# Fitting a nanobody to the mixed surface of an Mth938-like protein

How do you cover greasy side chains without stranding the charged ones beside them? That is the problem posed by this Mth938-like domain-containing protein from Alphaproteobacteria, where leucines and isoleucines share a site with arginines and a glutamate. The binder is a nanobody, and both chains are numbered sequentially, with no antibody scheme. All structures and binding outcomes here are computed, and none has been measured.

Target sequence: MRSVPEVSERFLPERALIDSYGNGGFRFAGMSHQGSLLILADGMHAWRPGRFADVGLADFATVLSAGKQPAFLLFGTGATMHLPSPHLMQAFAEAGTALEAMTTGAAVRTYNILLAEKRDVAAALLAVELAR

Starting nanobody: EVQLVESGGGLVQPGGSLRLSCTASGMIYDYYSMGWYRQAPGNQRELAATIFGIGIIDYADSVKGRFTISRDKNTVYLQMNSLKPEDTAVYYCHLKEYDEDLRASEYWGQGTQVTVSS

In silico complex, binder last:
């Protein structure tokens, strides 16, 4: 069992605006990505969970173990808003990163706004079938 | 179309506290920030604090730990503690909203004076 969090495959070395989402994926930077998306200071990454029920603390290890912690992480919980577990909330509180849960659609919109404002924004986005 | 009604300014001694409020009304998009900028005489208007959604907050370094921004529905509050003479300024309520194309519209209150003096 590894003691160091596994890093997700990185698609881009920088954050990009999300041009569209739906059909189980996201479009950005002229590319299509099927599946969930993790966006960190060092770029756009594949994110393993497909549904909120599959999300665990380990899926945030890269964020929680980062050398420079973001002030907040946008958590797109899918088509409907789901509250993160108390265990997850505690881990984020201890790391000093605010965990902001919302629907994936709200998170995409919020991420694009904050990125366009040049804010240091991180996001973990569950893919959805229908854009909202 | 958006109106901002602000209140809470005044005169206070150093080390004192004030609480500003700002209520937004009118037709507002679903995604917007609210907060305060401040302007001292002879200076540029500068950010003091903003809140986007329920918990995405930004503070100027000069007010961190002393000012707290919070939101209740369409009203935002700025709790200003441990006030210093350098906090003396006109505080303007600010609302920035975004349409579906990420085009921003900004709205400003008329300002409320905060004076920190012995």
């Amino acid at each position: 069992m590894r003691s160091v969090p596994e890093v997700s495959e990185r698609f881009l070395p920088e954050r990009a605006l999300i041009d569209s989402y739906g059909n189980g994926g996201f479009r950005f930077a002229g590319m299509s990505h099927q599946g969930s998306l993790l966006i960190l200071a060092d770029g756009m990454h594949a994110w393993r969970p497909g549904r909120f029920a599959d999300v665990g603390l380990a899926d945030f290890a890269t964020v929680l173990s980062a050398g420079k912690q973001p002030a907040f992480l946008l958590f797109g919980t899918g088509a409907t808003m789901h509250l993160p577990s108390p265990h997850l909330m505690q881990a984020f509180a201890e790391a000093g990163t605010a965990l902001e849960a919302m629907t994936t659609g709200a998170a995409v919109r919020t991420y694009n706004i904050l990125l366009a404002e040049k804010r240091d924004v991180a996001a973990a986005l569950l893919a959805v079938e229908l854009a909202r | 179309e958006v109106q901002l009604v602000e209140s809470g300014g005044g005169l206070v001694q150093p080390g004192g506290s004030l609480r500003l409020s700002c209520t937004a009304s009118g037709m507002i998009y679903d995604y917007y920030s609210m907060g305060w900028y401040r302007q001292a005489p002879g200076n540029q208007r500068e950010l003091a604090a903003t809140i986007f959604g329920i918990g995405i907050i930004d503070y100027a370094d000069s007010v961190k730990g002393r000012f707290t921004i919070s939101r209740d529905k369409n009203t935002v509050y700025l709790q200003m503690n441990s006030l210093k003479p350098e906090d003396t300024a006109v505080y303007y309520c600010h609302l920035k909203e975004y349409d579906e194309d990420l085009r921003a519209s900004e709205y400003w209150g008329q300002g409320t004076q905060v004076t920190v003096s012995s």

Each round tests one mutation against the baseline, meaning the best design so far.

## The helical face

Round 1 is D99N, and affinity for the target will probably decrease. The binder's Asp99 hydrogen-bonds to the target's Arg109 through backbone, and the asparagine variant has no reliable docking arrangement. A backbone bond doesn't explain that, though losing a negative charge near an arginine might.

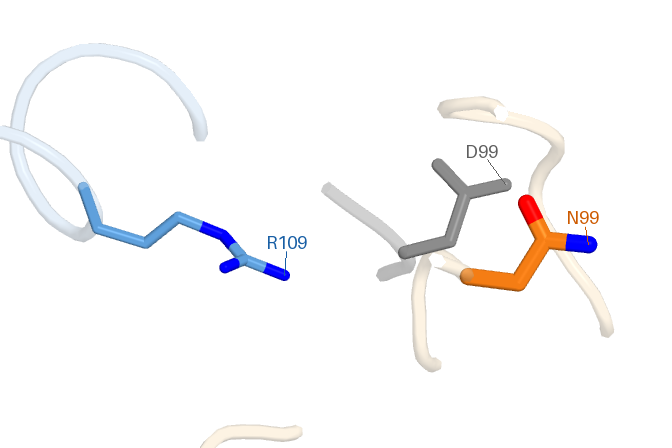
D99N overlaid on the earlier pose near Arg109, with the old side chain gray, the new one orange and target residues blue. These views use one predicted model apiece and draw its polar contacts as dashes; the text goes by what most predictions agree on, which may be fewer bonds.

Here's the deal with round 2, F52P: it is predicted to bind much worse. Phe52 in CDR2 rests against the target's Thr110 and Ile113, while the proline variant finds no convincing placement. Proline removes the aromatic surface and restricts the backbone, and either could matter.

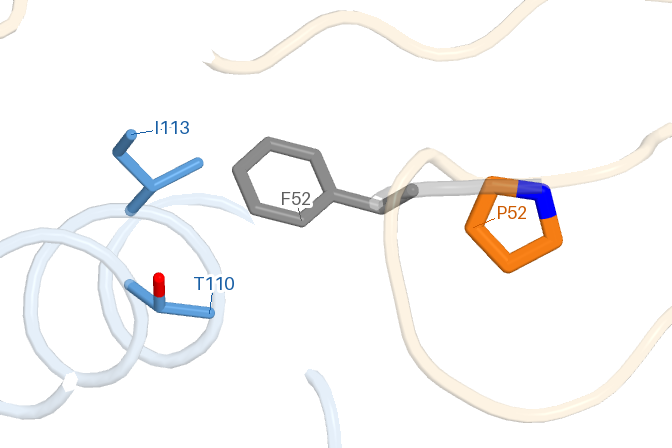
F52P beside the target's Thr110 and Ile113.

With K96H in round 3, the modelled association seems to improve. Lys96 in CDR3 forms a salt bridge with the target's Glu117, whereas histidine hydrogen-bonds to that glutamate and packs against it. The pose shifts too. The binder's Ser33 gains a hydrogen bond to Glu117, Asp58 pairs with the target's Arg119, and Phe52 trades Thr110 for Leu114. Meanwhile, the binder's Tyr31 leaves Ile113 and Tyr98 loses its hydrogen bond to Glu117.

My reading is that the compact polar ring permits a better overall fit, worth more than the original salt bridge. K96H joins the baseline.

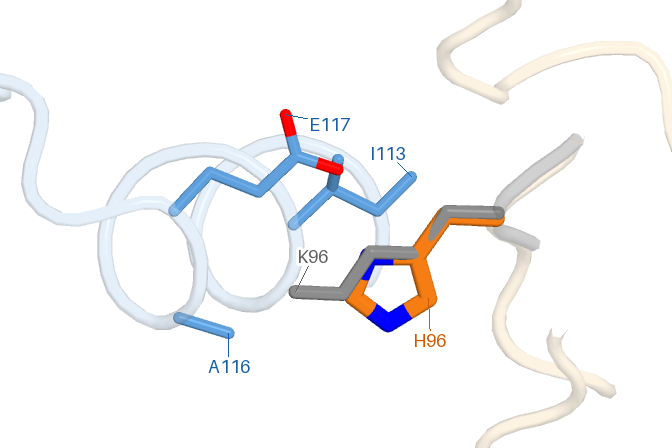
K96H near the target's Ile113, Ala116 and Glu117, with the old binder overlaid on the new pose.

## Along CDR3

Once L102Y is made in round 4, the binder is expected to grip far more loosely than the baseline. Its Leu102 now nestles among the target's Ile18, Asp19, Ser20, Tyr21 and Val108. With tyrosine, no dependable pose emerges, perhaps because a long, rigid ring cannot fit there.

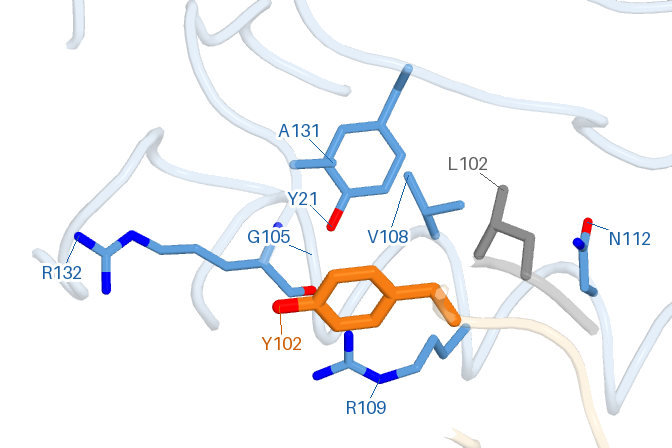
L102Y overlaid on the earlier pose, near target residues including Tyr21, Val108 and Arg109.

In round 5, S105E is expected to leave the complex about as strong as before. Neither serine nor glutamate at this CDR3 position keeps a steady contact with the target, so the added charge apparently has nothing to work with. The baseline keeps Ser105.

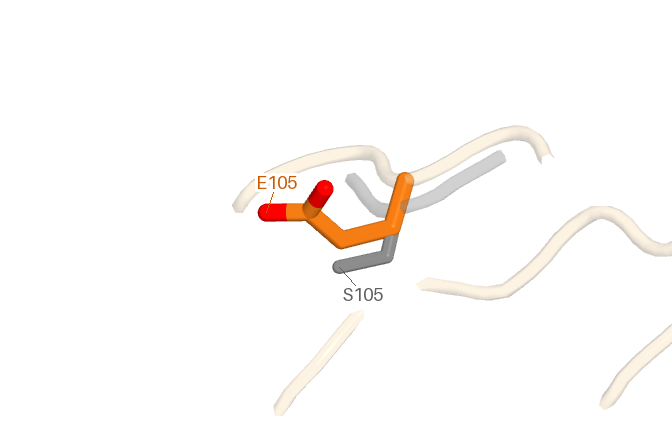
S105E, with no target residue close enough to draw.

Make Y98W in round 6, and affinity will probably drop sharply. The binder's Tyr98 lies against the target's Arg109, Asn112 and Ile113, and the tryptophan variant cannot be placed with confidence. Both residues are aromatic, so I suspect the wider double ring is the wrong shape.

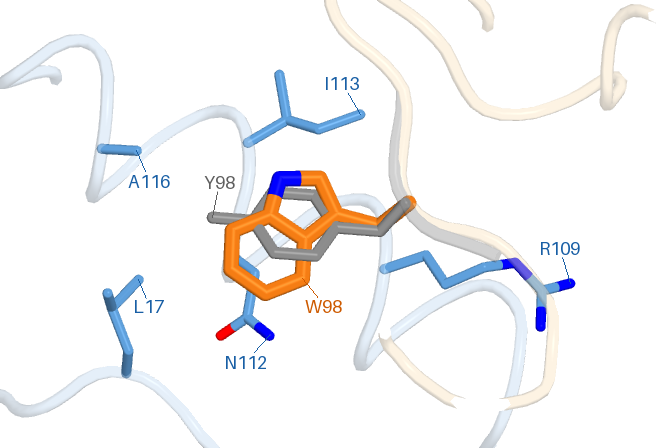
Y98W among target residues including Arg109, Asn112 and Ile113.

The deal with E100I, round 7, is weaker predicted binding. The binder's Glu100 only grazes the target's Tyr21, Arg109 and Ala131, while isoleucine packs against Arg132. That new contact doesn't account for a loss, but an acid near two arginines may help even without a steady salt bridge.

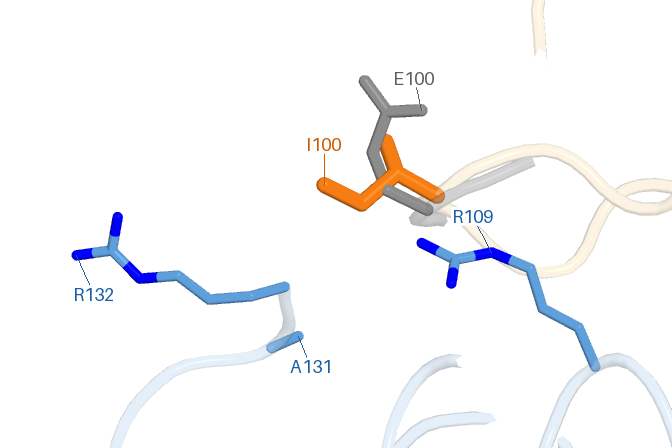
E100I near the target's Arg109, Ala131 and Arg132.

## The packing surfaces of CDR2 and CDR3

With I54G in round 8, the computed association deteriorates badly. Ile54 in CDR2 leans on the target's Met102 and Thr110, and the glycine variant has no trustworthy pose. Deleting the side chain presumably uncovers that patch and makes the loop floppier.

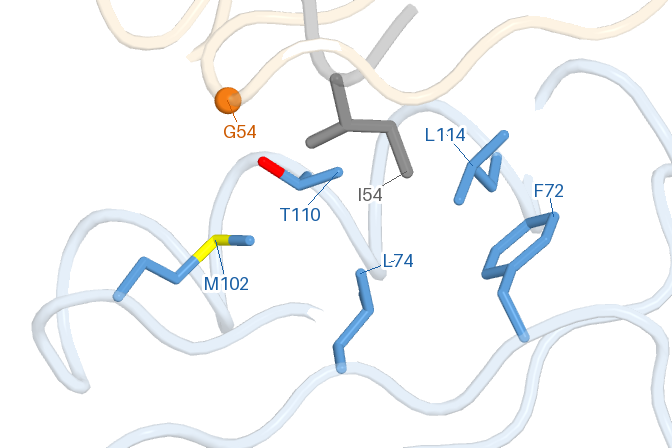
I54G facing target residues including Phe72, Leu74, Met102 and Thr110.

After L102F in round 9, the predicted grip is much looser than the baseline's. Leucine's packing against the target's Ile18 through Tyr21 and Val108 gives way to an uncertain pose. Phenylalanine lacks tyrosine's hydroxyl yet fares similarly, which points to the ring itself as a problem.

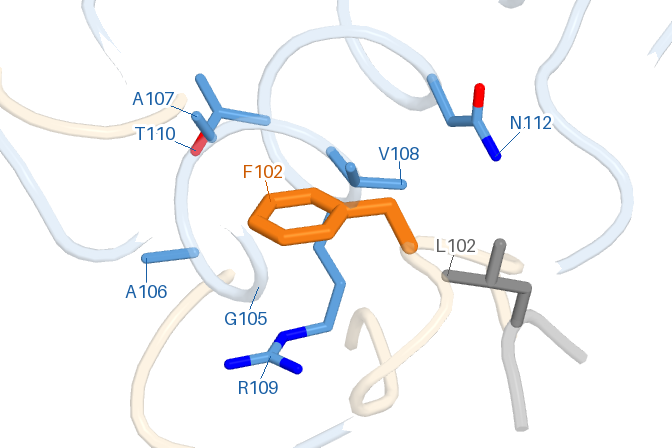
L102F overlaid on the earlier pose, near target residues including Val108, Arg109 and Asn112.

Round 10 brings L102D, which is expected to weaken the complex greatly. No credible arrangement replaces the contacts of the binder's Leu102. Aspartate is branched and small enough, but it would put a charge against the target's Ile18 and Val108, close to the like-charged Asp19. Avoiding bulk is apparently not sufficient.

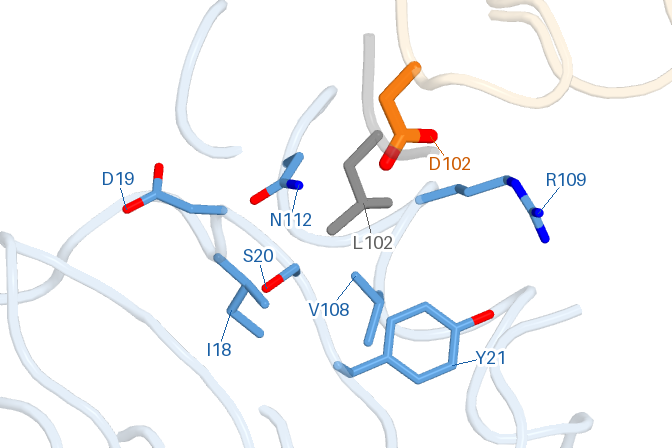
L102D beside target residues including Ile18, Asp19, Tyr21 and Val108.

With Y98D in round 11, affinity will probably fall a long way. The binder's Tyr98 covers the target's Arg109, Asn112 and Ile113, while the aspartate variant yields no settled complex. An acid near arginine sounds attractive, but this short one likely cannot replace the ring's packing surface.

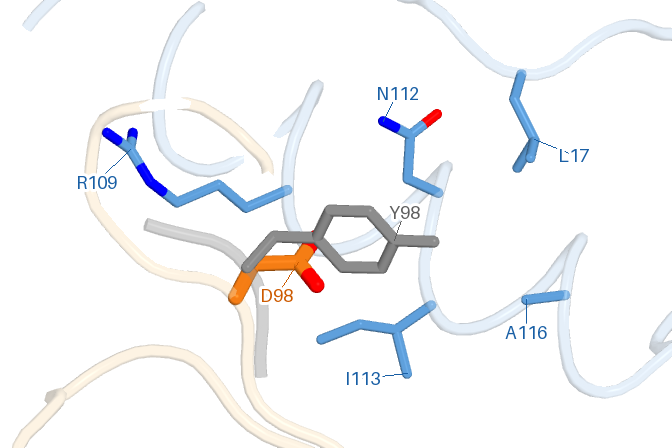
Y98D near target residues including Arg109, Asn112 and Ile113.

As for L102R in round 12, it is predicted to bind far worse. Arginine could in principle pair with the target's Asp19, yet leucine's packing is again replaced by an unreliable pose. Two aromatics and both charges have now fared poorly here, suggesting a niche for a modest aliphatic side chain.

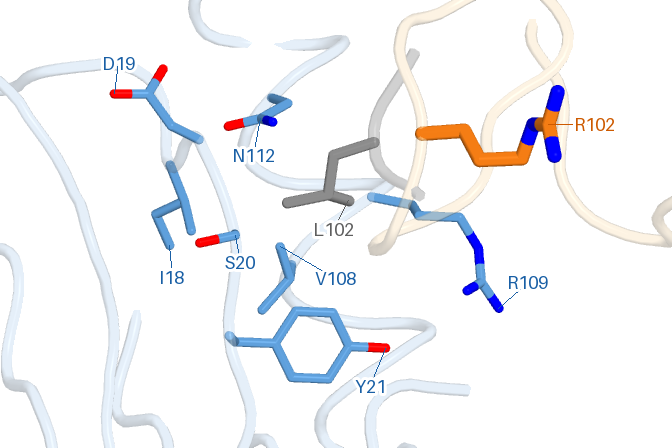
L102R overlaid on the earlier pose, near target residues including Asp19, Tyr21 and Val108.

## Around the target's Glu117 and Arg109

With H96L in round 13, the modelled association seems to deteriorate severely. The binder's His96 both touches and hydrogen-bonds to the target's Glu117, and the leucine variant has no well-defined placement. Leucine offers similar bulk but no donor, so it may cover the carboxylate without satisfying it.

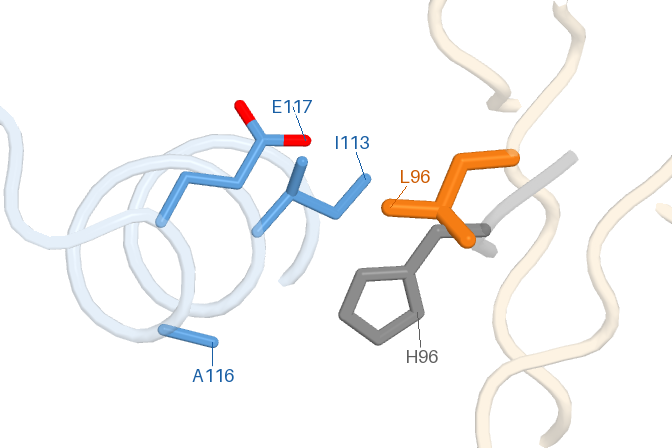
H96L near the target's Ile113, Ala116 and Glu117.

Once F52N is made in round 14, the binder should hold on more loosely than the baseline, by prediction. Its Phe52 packs against the target's Ile113 and Leu114, whereas asparagine merely brushes Leu114. The bond from the binder's His96 to Glu117 also disappears. The ring thus seems to cover nonpolar surface and help keep nearby polar groups aligned.

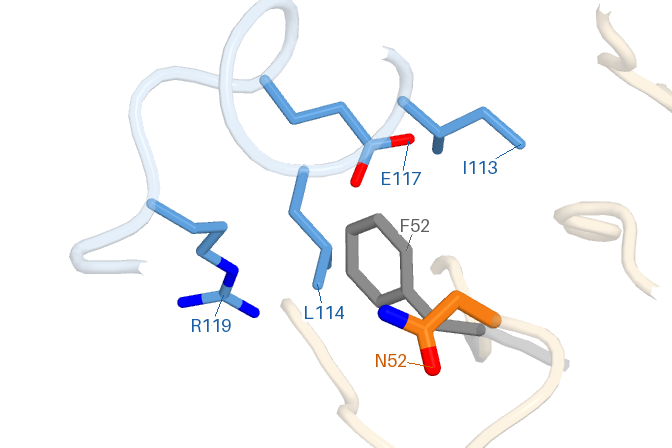
F52N beside the target's Ile113, Leu114, Glu117 and Arg119.

In round 15, Y31D is expected to strengthen the complex greatly. Tyr31 in CDR1 touches only the target's Ala106, while aspartate packs against Arg109 and forms a salt bridge with it. The binder's Tyr29 also gains contact with Arg109 and Arg132, and Phe52 reaches Arg119. A lightly used ring has become a charge partner, which plausibly lets CDR1 settle against the arginines. Y31D is carried forward alongside K96H.

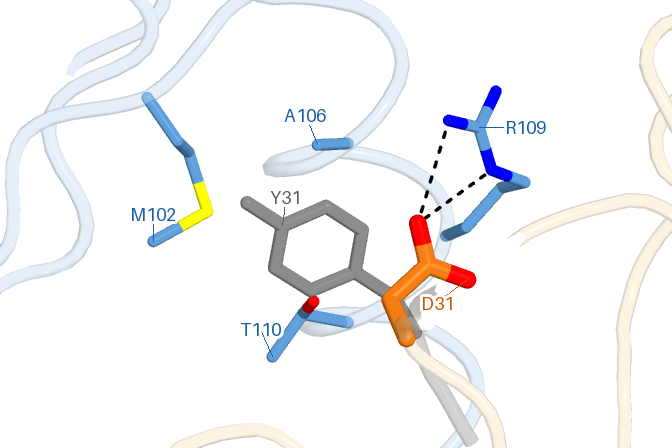
Y31D near the target's Met102, Ala106, Arg109 and Thr110.

Given H96N in round 16, affinity will probably decline. Histidine's hydrogen bond and packing with the target's Glu117 shrink to glancing contact with Ile113 and Glu117, and the binder's Ser33 loses its bond to that glutamate too. Asparagine can donate hydrogen bonds but is shorter. Taken with lysine and leucine, this suggests the position needs both a donor and the right reach.

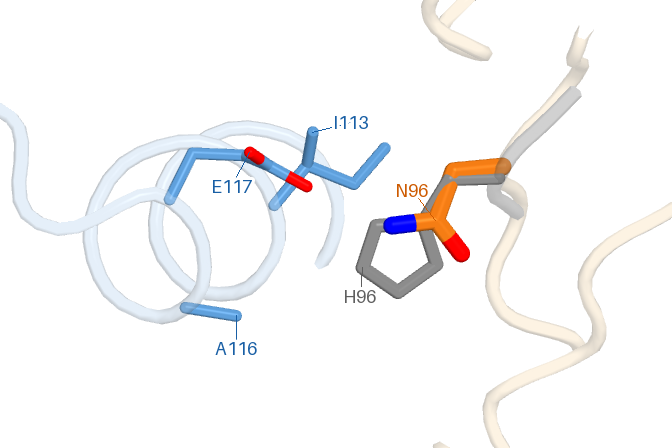
H96N near the target's Ile113, Ala116 and Glu117.

And the deal with Y98M in round 17? It is predicted to bind worse. Methionine touches the same target residues as tyrosine: Arg109, Asn112 and Ile113. Elsewhere, the binder's Ile54 gains contact with the target's Met102, His96 with Ile113, and Leu102 with Arg109. However, its Tyr29 loses Arg109 and Arg132, and Phe52 loses Glu117. A flexible chain may fill the space without bracing the neighboring loops as tyrosine does.

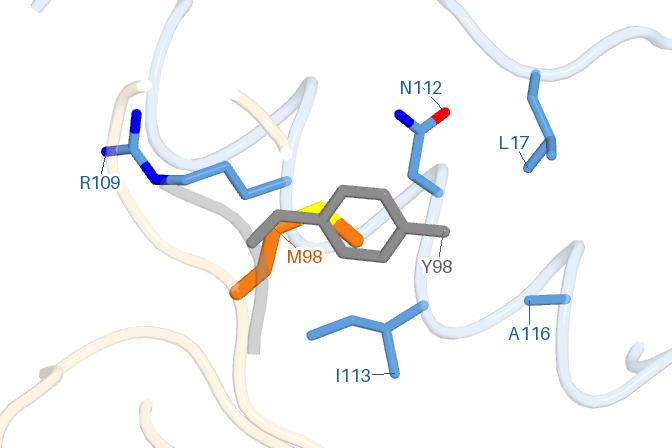
Y98M among target residues including Arg109, Asn112 and Ile113.

## What this target wants from a binder

The best design is Y31D/K96H, which has a confidently modelled interface and is predicted to bind far better than the start.

Final nanobody: EVQLVESGGGLVQPGGSLRLSCTASGMIYDDYSMGWYRQAPGNQRELAATIFGIGIIDYADSVKGRFTISRDKNTVYLQMNSLKPEDTAVYYCHLHEYDEDLRASEYWGQGTQVTVSS

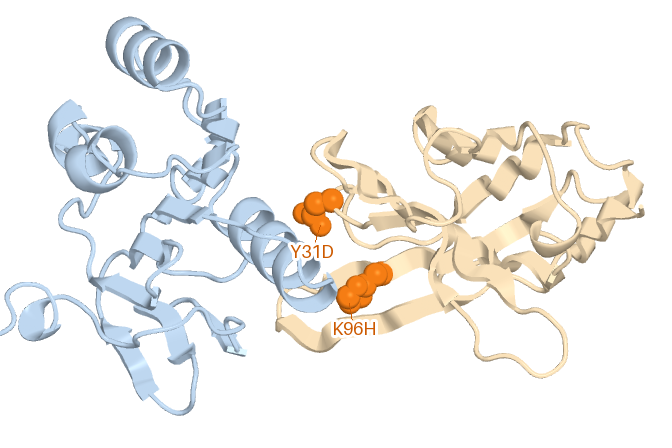
The whole final complex, with the target pale blue, the binder pale orange and the Y31D/K96H side chains as orange spheres.

The predictions favor well-placed polar partners around fitted packing. On the polar side, that means an acid at binder position 31 for the target's Arg109, and histidine at 96, joined by Ser33, for the target's Glu117. The binder's Asp99 and Glu100 are also preferred over the neutral replacements tried.

For packing, they favor an aromatic ring at binder position 52 over the target's Ile113 and Leu114, and a hydrophobic side chain at 54, where isoleucine ends up against Phe72, Leu74 and Thr110. Tyrosine is preferred at 98, across the target's Arg109, Asn112 and Ile113, and leucine at 102, between the Ile18 to Tyr21 stretch and Val108.

The same predictions argue against rings or charges at binder position 102, tryptophan, aspartate or methionine at 98, nonpolar or short side chains at 96, and stripping CDR2 of its hydrophobic surface. Adding an acid is no general recipe: it is predicted to help at 31, make little difference at 105, and hurt badly where it displaces close packing.